User: The target is the molecular chaperone Hsp31 and glyoxalase 3 from Streptomycetaceae.

Target sequence: MPVMPAVNAAKNVLFVLTSHDVLGRTGAPTGFHLGETAVPWHRLRADGHTVDFVSVRGGRPPVVGHDPADPAQRAFMADPDGGGRLSRTLRPEEVEPGAYAGVFFVGGHGTMWDFRGHPVLHAIGRQVYESGGVLAAICHGPAVLVDLTLSDGSHLVDGRELTAFSNASESMRGLADVVPFPLQTALEEAGASFSAARDRSPHVVVSGRLVTGQNPQSSAGLGDRMAELLLAHPERRP

Starting nanobody, numbered sequentially: QVQLQESGGGLVQAGGSLRLSCAASGNPYSLYIVGWYRQAPGKEREFVAAIIYRSITEYADSVKGRFTISRDNAKNTVYLQMNSLKPEDTAVYYCASNSRTYWGQGTQVTVSS

The two are predicted to dock like this:
């Protein structure tokens, strides 16, 4: 039984998923990362928050990162409010940003093709962030941040500490020549103060209301930081 | 830095009970996603039970109804209550946290007939 559900107002959080399914010239499949979705989802649900899903094309987005030995992924996929919603994700144009206290851009290589420069995703991120909400991104999800500008025209990430899938990790995967741009470099050129841990090591960076994680191993820490910031965030008024 | 310490193993007769503990030091959130696994001599490590945050539990079919996983947040500890133990439950039991990112060193459980 929840101990104090009436005192802690539930908040609504939007998870943003790539719809891009082909890993460039390799022809191999790509998509959003299941672990990076399931783990923060569980953390937010534990605090009584609700989660809606949007993908770039709506409907069922392509998925990668299956780990059948991970009970967190199994439980997420079995839940009608988690995996059960992945067949009918919202389109970006259907999202009302004012309904969300946070937005989380989930990773997976597909984001490198459909997150950067997307005007509706930028508008969602900008509106949630400028209304006092939490903006989070993990792994390749920070691709959305490269060109994201605030109302005053400045880059959201300019002068901010953050992380993402690093150039080193991309090179170790042999994908530096496959992705459309070097994510770390693009973020640094937008003015970010980038940091990274060793490949496959957890790393989460908080800069005010911006939360970023380096890789799938950072999913739990990112979920924790989001939940902490949401607890401090005043309930949004309609 | 997260370190996990299992305890509570030992020798017990069939039909008996043991309670295993998995305590974490350092990060208080390290036990939010915890699985128990076991490895008998000459066998592969296998899933036993998991607890995900406050409410979601999962059990292997071979232990359903006999084992119960729980968490005490004040002590930053996850428990595995093992009842109606059988010789087949003999193994080294390991806890793992954060979707198997961190592992303990294991605790031996021996069930005699």

Model: All structures and binding outcomes here are computational predictions, not measurements.

User: In the binder's CDR2, Tyr53 rests against the target's His42, Arg43 and Ala46, while Glu58 forms a salt bridge with Arg74. What do Y53L and E58Y do together?

Model: They are expected to hurt. The variant has no reliable docked position. Losing the ring or the charge pairing could be responsible, but the effects cannot be separated.

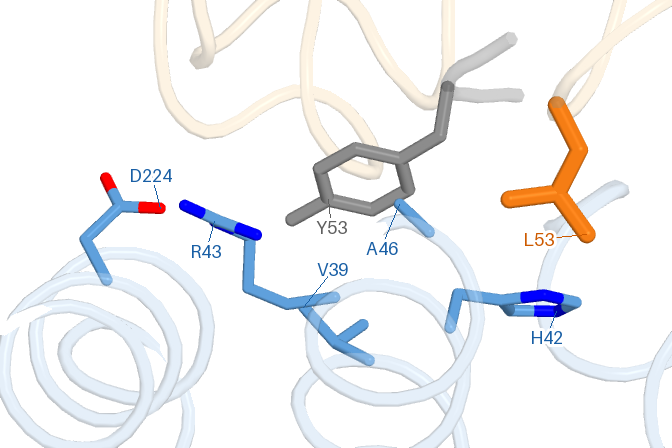
Y53L near the target's His42, Arg43 and Ala46, with the old side chain gray, the new one orange and target residues blue. Dashes in these pictures mark polar contacts in a single prediction; the description keeps to bonds found in a majority of the models.

User: What about Y53M alone, beside those same three helix residues?

Model: The modelled interaction gets weaker, again without a dependable binding position. In this setting, flexible methionine apparently cannot stand in for the ring.

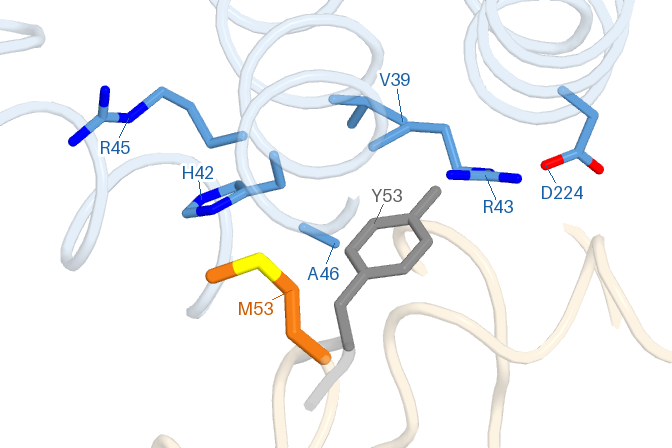
Y53M with the target's His42, Arg43 and Ala46.

User: Tyr29 in the binder's CDR1 leans on the target's Asp224. How does Y29H fare?

Model: The predicted effect is negative. Histidine only grazes Asp224, probably because its smaller ring has less reach. The starting design stays.

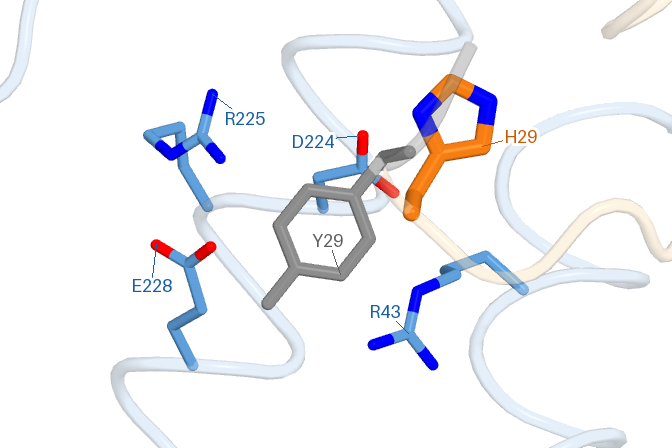
Y29H near the target's Asp224.

User: The binder's Ala50 sits against the target's Pro71. Suppose A50G is combined with Y53M, beside the His42 helix?

Model: The modelled interface improves greatly, making this the best design so far. Gly50 hardly meets Pro71, and Met53 keeps tyrosine's three partners. The binder's Tyr32 gains contact with Asp224, and framework residues Tyr37 and Phe47 reach Ala69.

Since Y53M alone is unfavorable, A50G makes the difference, perhaps by letting the binder settle closer around Pro71. Whether it needs methionine alongside is unknown.

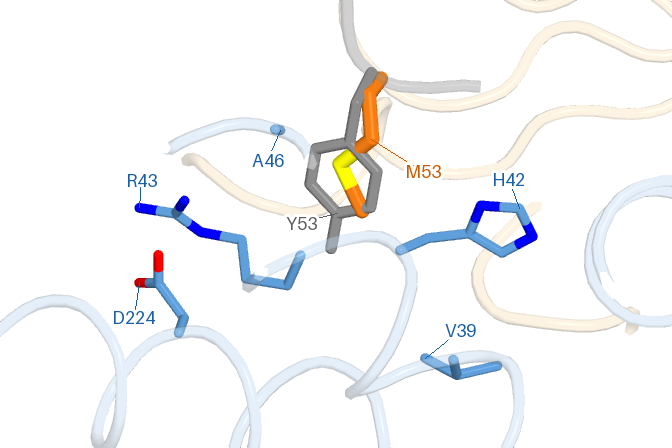
Y53M with the target's His42, Arg43 and Ala46.

User: Now the binder's Gly50 skims Pro71, and Ile52 lies against the target's His42, Pro71 and Ala72. What about G50Q with I52F?

Model: The pair is predicted to be very damaging, and no convincing complex forms. Both add bulk near Pro71, so crowding is plausible, though neither can be blamed individually.

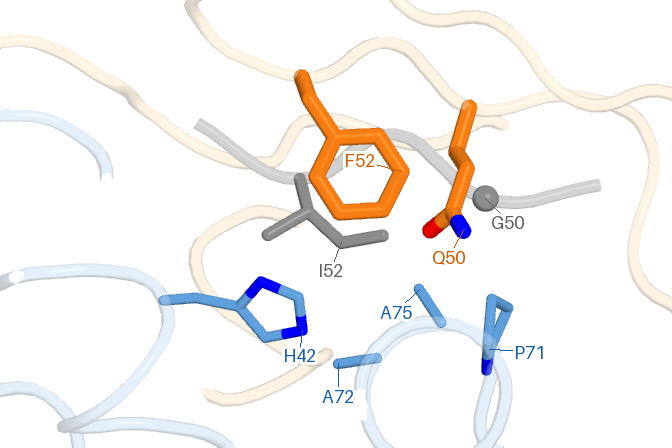
I52F and G50Q near the target's His42, Pro71 and Ala72.

User: Arg54 in the binder's CDR2 has no lasting contact with the target. What does R54G do?

Model: It is expected to help, and it joins the best design so far. Gly54 makes no stable contact either, so the contacts offer no explanation. Glycine may let the loop turn more easily.

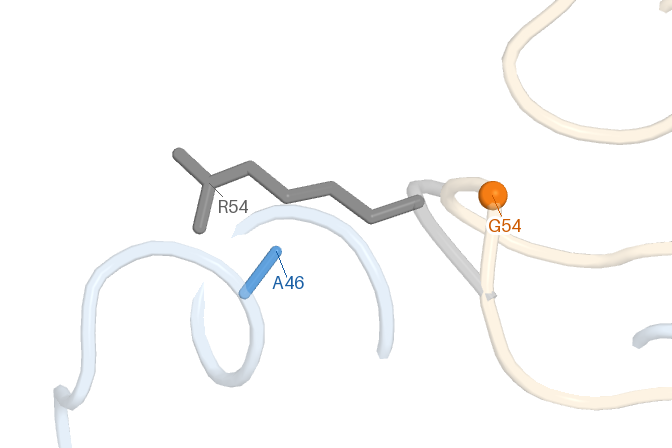
R54G near the target's Ala46.

User: The binder's Tyr29 now touches the target's Ala220, Gly221 and Asp224. How does Y29H behave here?

Model: It is predicted to be tolerated, with no real gain, so Tyr29 stays. Histidine just brushes Asp224, and the binder's Met53 loses His42. However, Tyr32 picks up Val39 and Ala220, and Asn98 also reaches Ala220, which may compensate. The same replacement can evidently matter differently in different backgrounds.

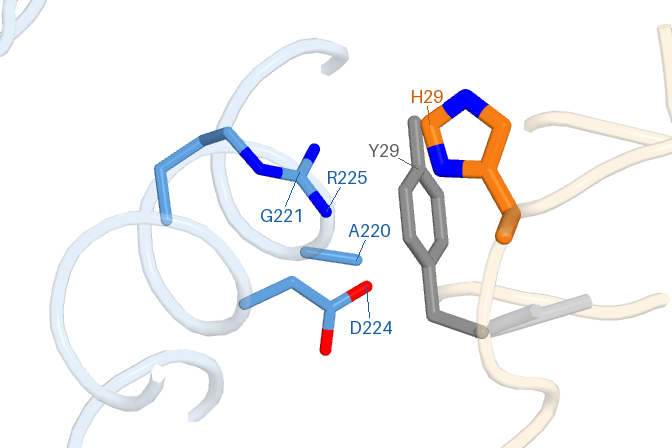
Y29H near the target's Ala220, Gly221 and Asp224.

User: The binder's Ile52 touches His42 and Pro71, and Thr101 in CDR3 touches the target's Gln217. What happens with I52L and T101F?

Model: The modelled interface deteriorates. Leu52 keeps both partners and adds Ala72, and Phe101 still meets Gln217. The binder's Tyr59 loses its backbone hydrogen bond to Arg74, possibly reflecting a shifted CDR2.

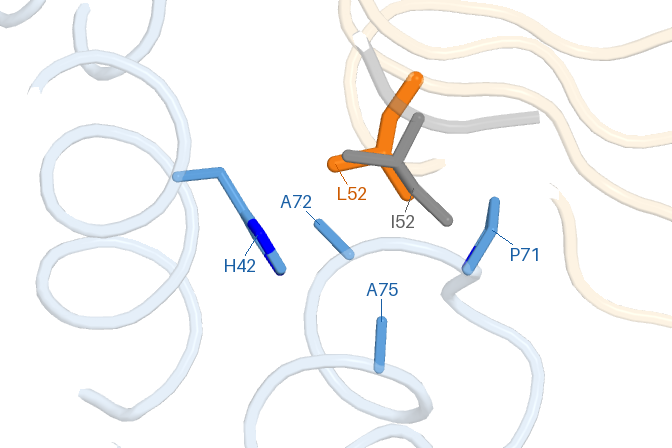
I52L with the target's His42, Pro71 and Ala72.

User: And I52L by itself, at that spot between His42 and Pro71?

Model: The predicted effect is strongly negative. Leucine again touches His42, Pro71 and Ala72. The binder's Asn98 gains Ala220, but Tyr29 loses Gly221 and Met53 loses His42. Leucine and isoleucine are the same size, so the position of the branch probably matters. The milder result with T101F hints that phenylalanine offsets some harm in that pairing.

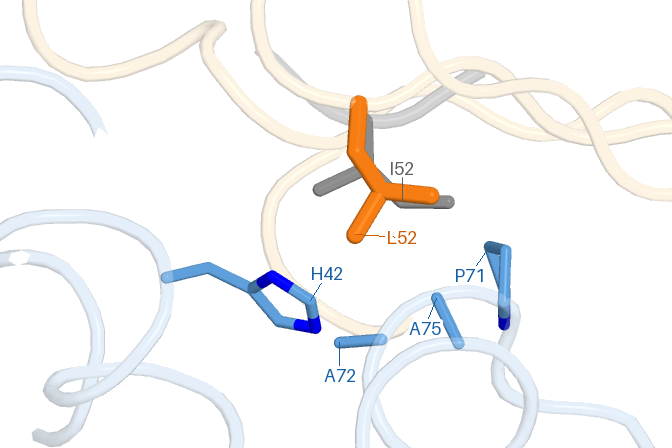
I52L beside the target's His42, Pro71 and Ala72.

User: The binder's Tyr59 bonds to the target's Arg74 through its backbone. What does Y59E change?

Model: The modelled interaction stays about level, and the replacement is not kept. Glu59 has no persistent contact. The binder's Phe47 leaves Ala69 and Pro71, and Glu58 lies less snugly against Arg74, while Arg100 gains Asp70. These contacts do not explain the neutral result, but the backbone bond seems dispensable.

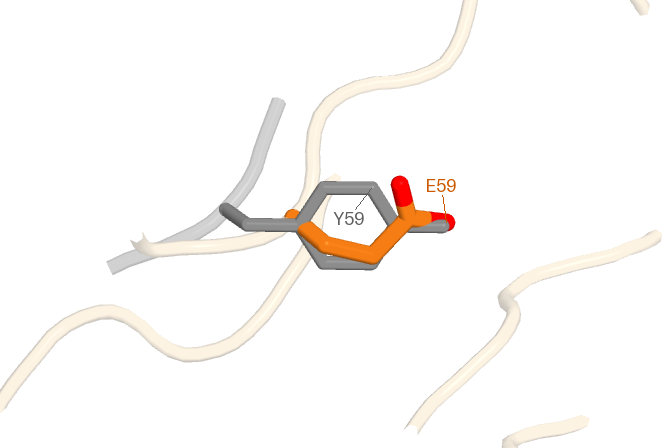
Y59E, with no target residue close enough to be drawn.

User: Ser99 in the binder's CDR3 hydrogen-bonds to the target's Asp70. How about S99R?

Model: That is expected to hurt badly. Arginine forms a salt bridge with Asp70, touches Gly35 and Val39, and bonds to the backbone of Pro216. The binder's Tyr32 gains Val39 and Ala220, while Met53 loses His42. Despite the added contacts, burying a long, charged side chain where serine fits may cost more than it returns.

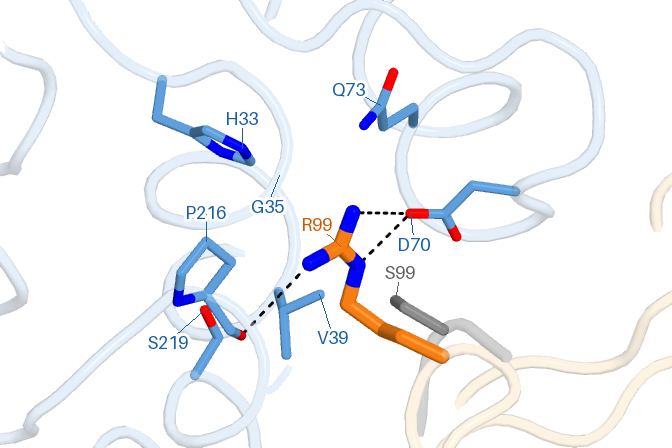
S99R among the target's Gly35, Val39, Asp70 and Pro216.

User: What if the binder's Gly50, in faint contact with Pro71, alone is changed, as G50N?

Model: The modelled interaction gets much weaker, with no trustworthy docking arrangement. Together with the alanine and glutamine variants, this suggests there is very little room for a side chain beside Pro71.

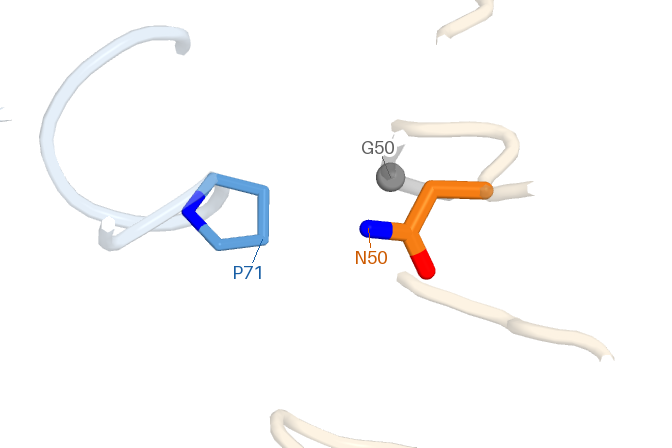
G50N beside the target's Pro71.

User: What does T101G do to the binder, given that Thr101 rests on the target's Gln217?

Model: It is predicted to be damaging. Gly101 holds no regular contact, Tyr29 loses Gly221 and Met53 loses His42, although Tyr32 gains contacts with Val39 and Ala220. Threonine probably helps by covering Gln217 or steadying CDR3.

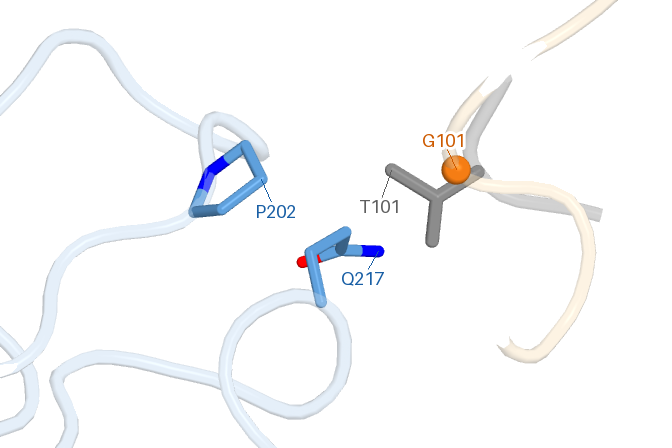
T101G near the target's Pro202 and Gln217.

User: How does I52T fare, where the binder's isoleucine meets His42 and Pro71?

Model: The modelled interface deteriorates sharply, leaving the binder's placement uncertain. Threonine branches like isoleucine but is shorter and polar. Taken with leucine, this suggests the site needs both isoleucine's shape and its nonpolar bulk.

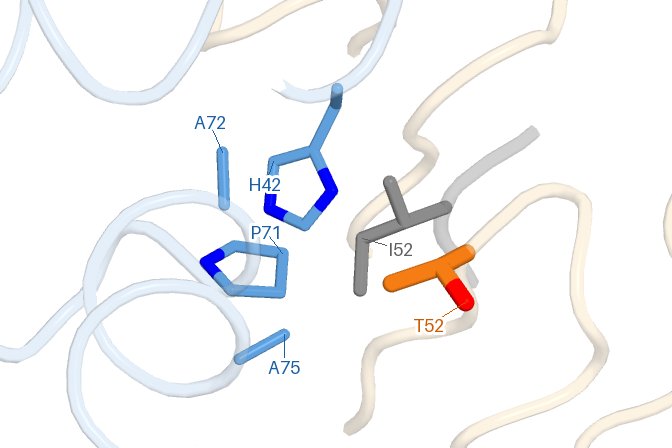
I52T near the target's His42, Pro71 and Ala72.

User: The binder's Met53 spans His42, Arg43 and Ala46, and Asn98 hydrogen-bonds to the backbone of the target's Gln217. What about M53L with N98G?

Model: Their predicted effect is negative. Leu53 reaches only Ala46, and Gly98 has no stable partner. The binder's Glu58 gains Pro71, but Ile33 loses Ala72 and Ser99 loses its bond to Asp70. Thinner helix coverage or a looser CDR3 could each account for this.

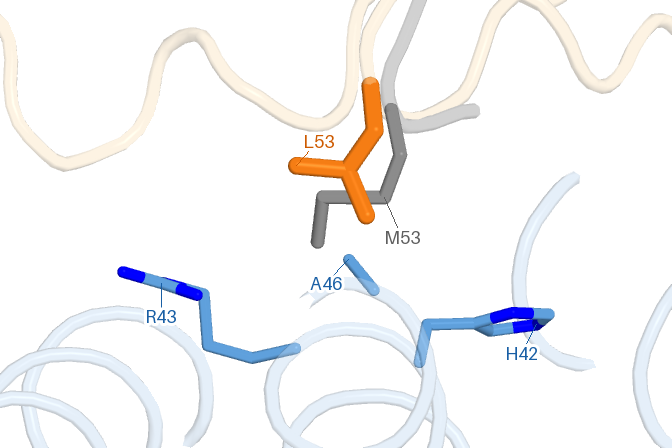
M53L with the target's His42, Arg43 and Ala46.

User: Val34 in the binder's CDR1 scarcely reaches the target's Pro71. What does V34M do?

Model: It is predicted to be advantageous and is kept. Met34 also makes only glancing contact with Pro71, and Met53 loses His42. Meanwhile, Tyr32 settles against Val39 and hydrogen-bonds to the backbones of Val39 and Ala220. Position 34 usually points into a nanobody's core, so methionine may act indirectly by repositioning CDR1.

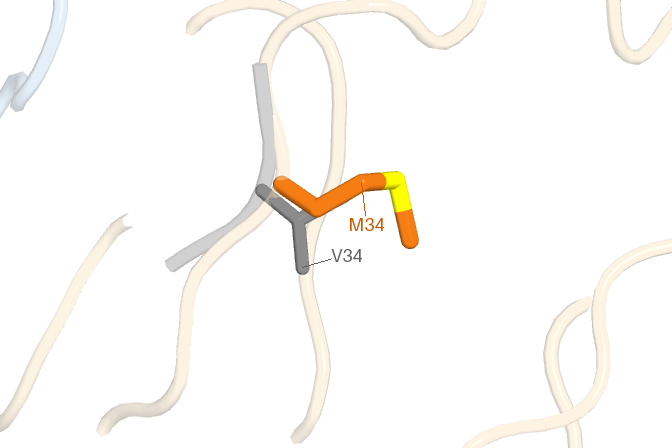
V34M, with no target residue near enough to be shown.

User: Which design is best overall?

Model: The one carrying V34M, A50G, Y53M and R54G. It is predicted to bind far better than the start, with a confidently modelled interface.

Its sequence: QVQLQESGGGLVQAGGSLRLSCAASGNPYSLYIMGWYRQAPGKEREFVAGIIMGSITEYADSVKGRFTISRDNAKNTVYLQMNSLKPEDTAVYYCASNSRTYWGQGTQVTVSS

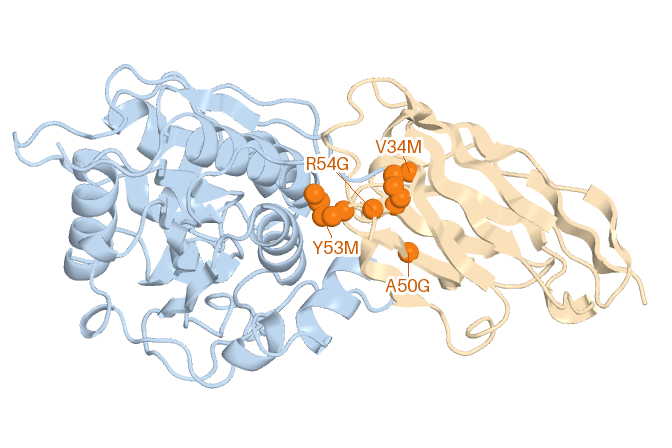
The whole final complex, with the target pale blue, the binder pale orange and side chains that differ from the start as orange spheres.

User: What does this target want from a binder?

Model: The predictions favor close, largely nonpolar packing around the target's Pro71 and the helix running from Val39 to Ala46. On the binder, that means glycine at 50, isoleucine at 52 and, alongside Gly50, methionine at 53 against Arg43 and Ala46. Ile33 covers Val39, Pro71 and Ala72, aromatic Tyr37 and Phe47 meet Ala69, and Tyr32 bridges Val39 and Ala220. Met34 and Gly54 appear to help indirectly.

Polar contacts complete the modelled interface. The binder's Glu58 pairs with Arg74, Arg100 pairs with Asp67, small Ser99 bonds to Asp70, and Thr101 rests on Pro202 and Gln217. Many of these partnerships are never tested individually.

The predictions argue against larger side chains at 50, leucine or threonine at 52, arginine at 99 and glycine at 101. They also warn against choosing a replacement simply because it touches more of the target.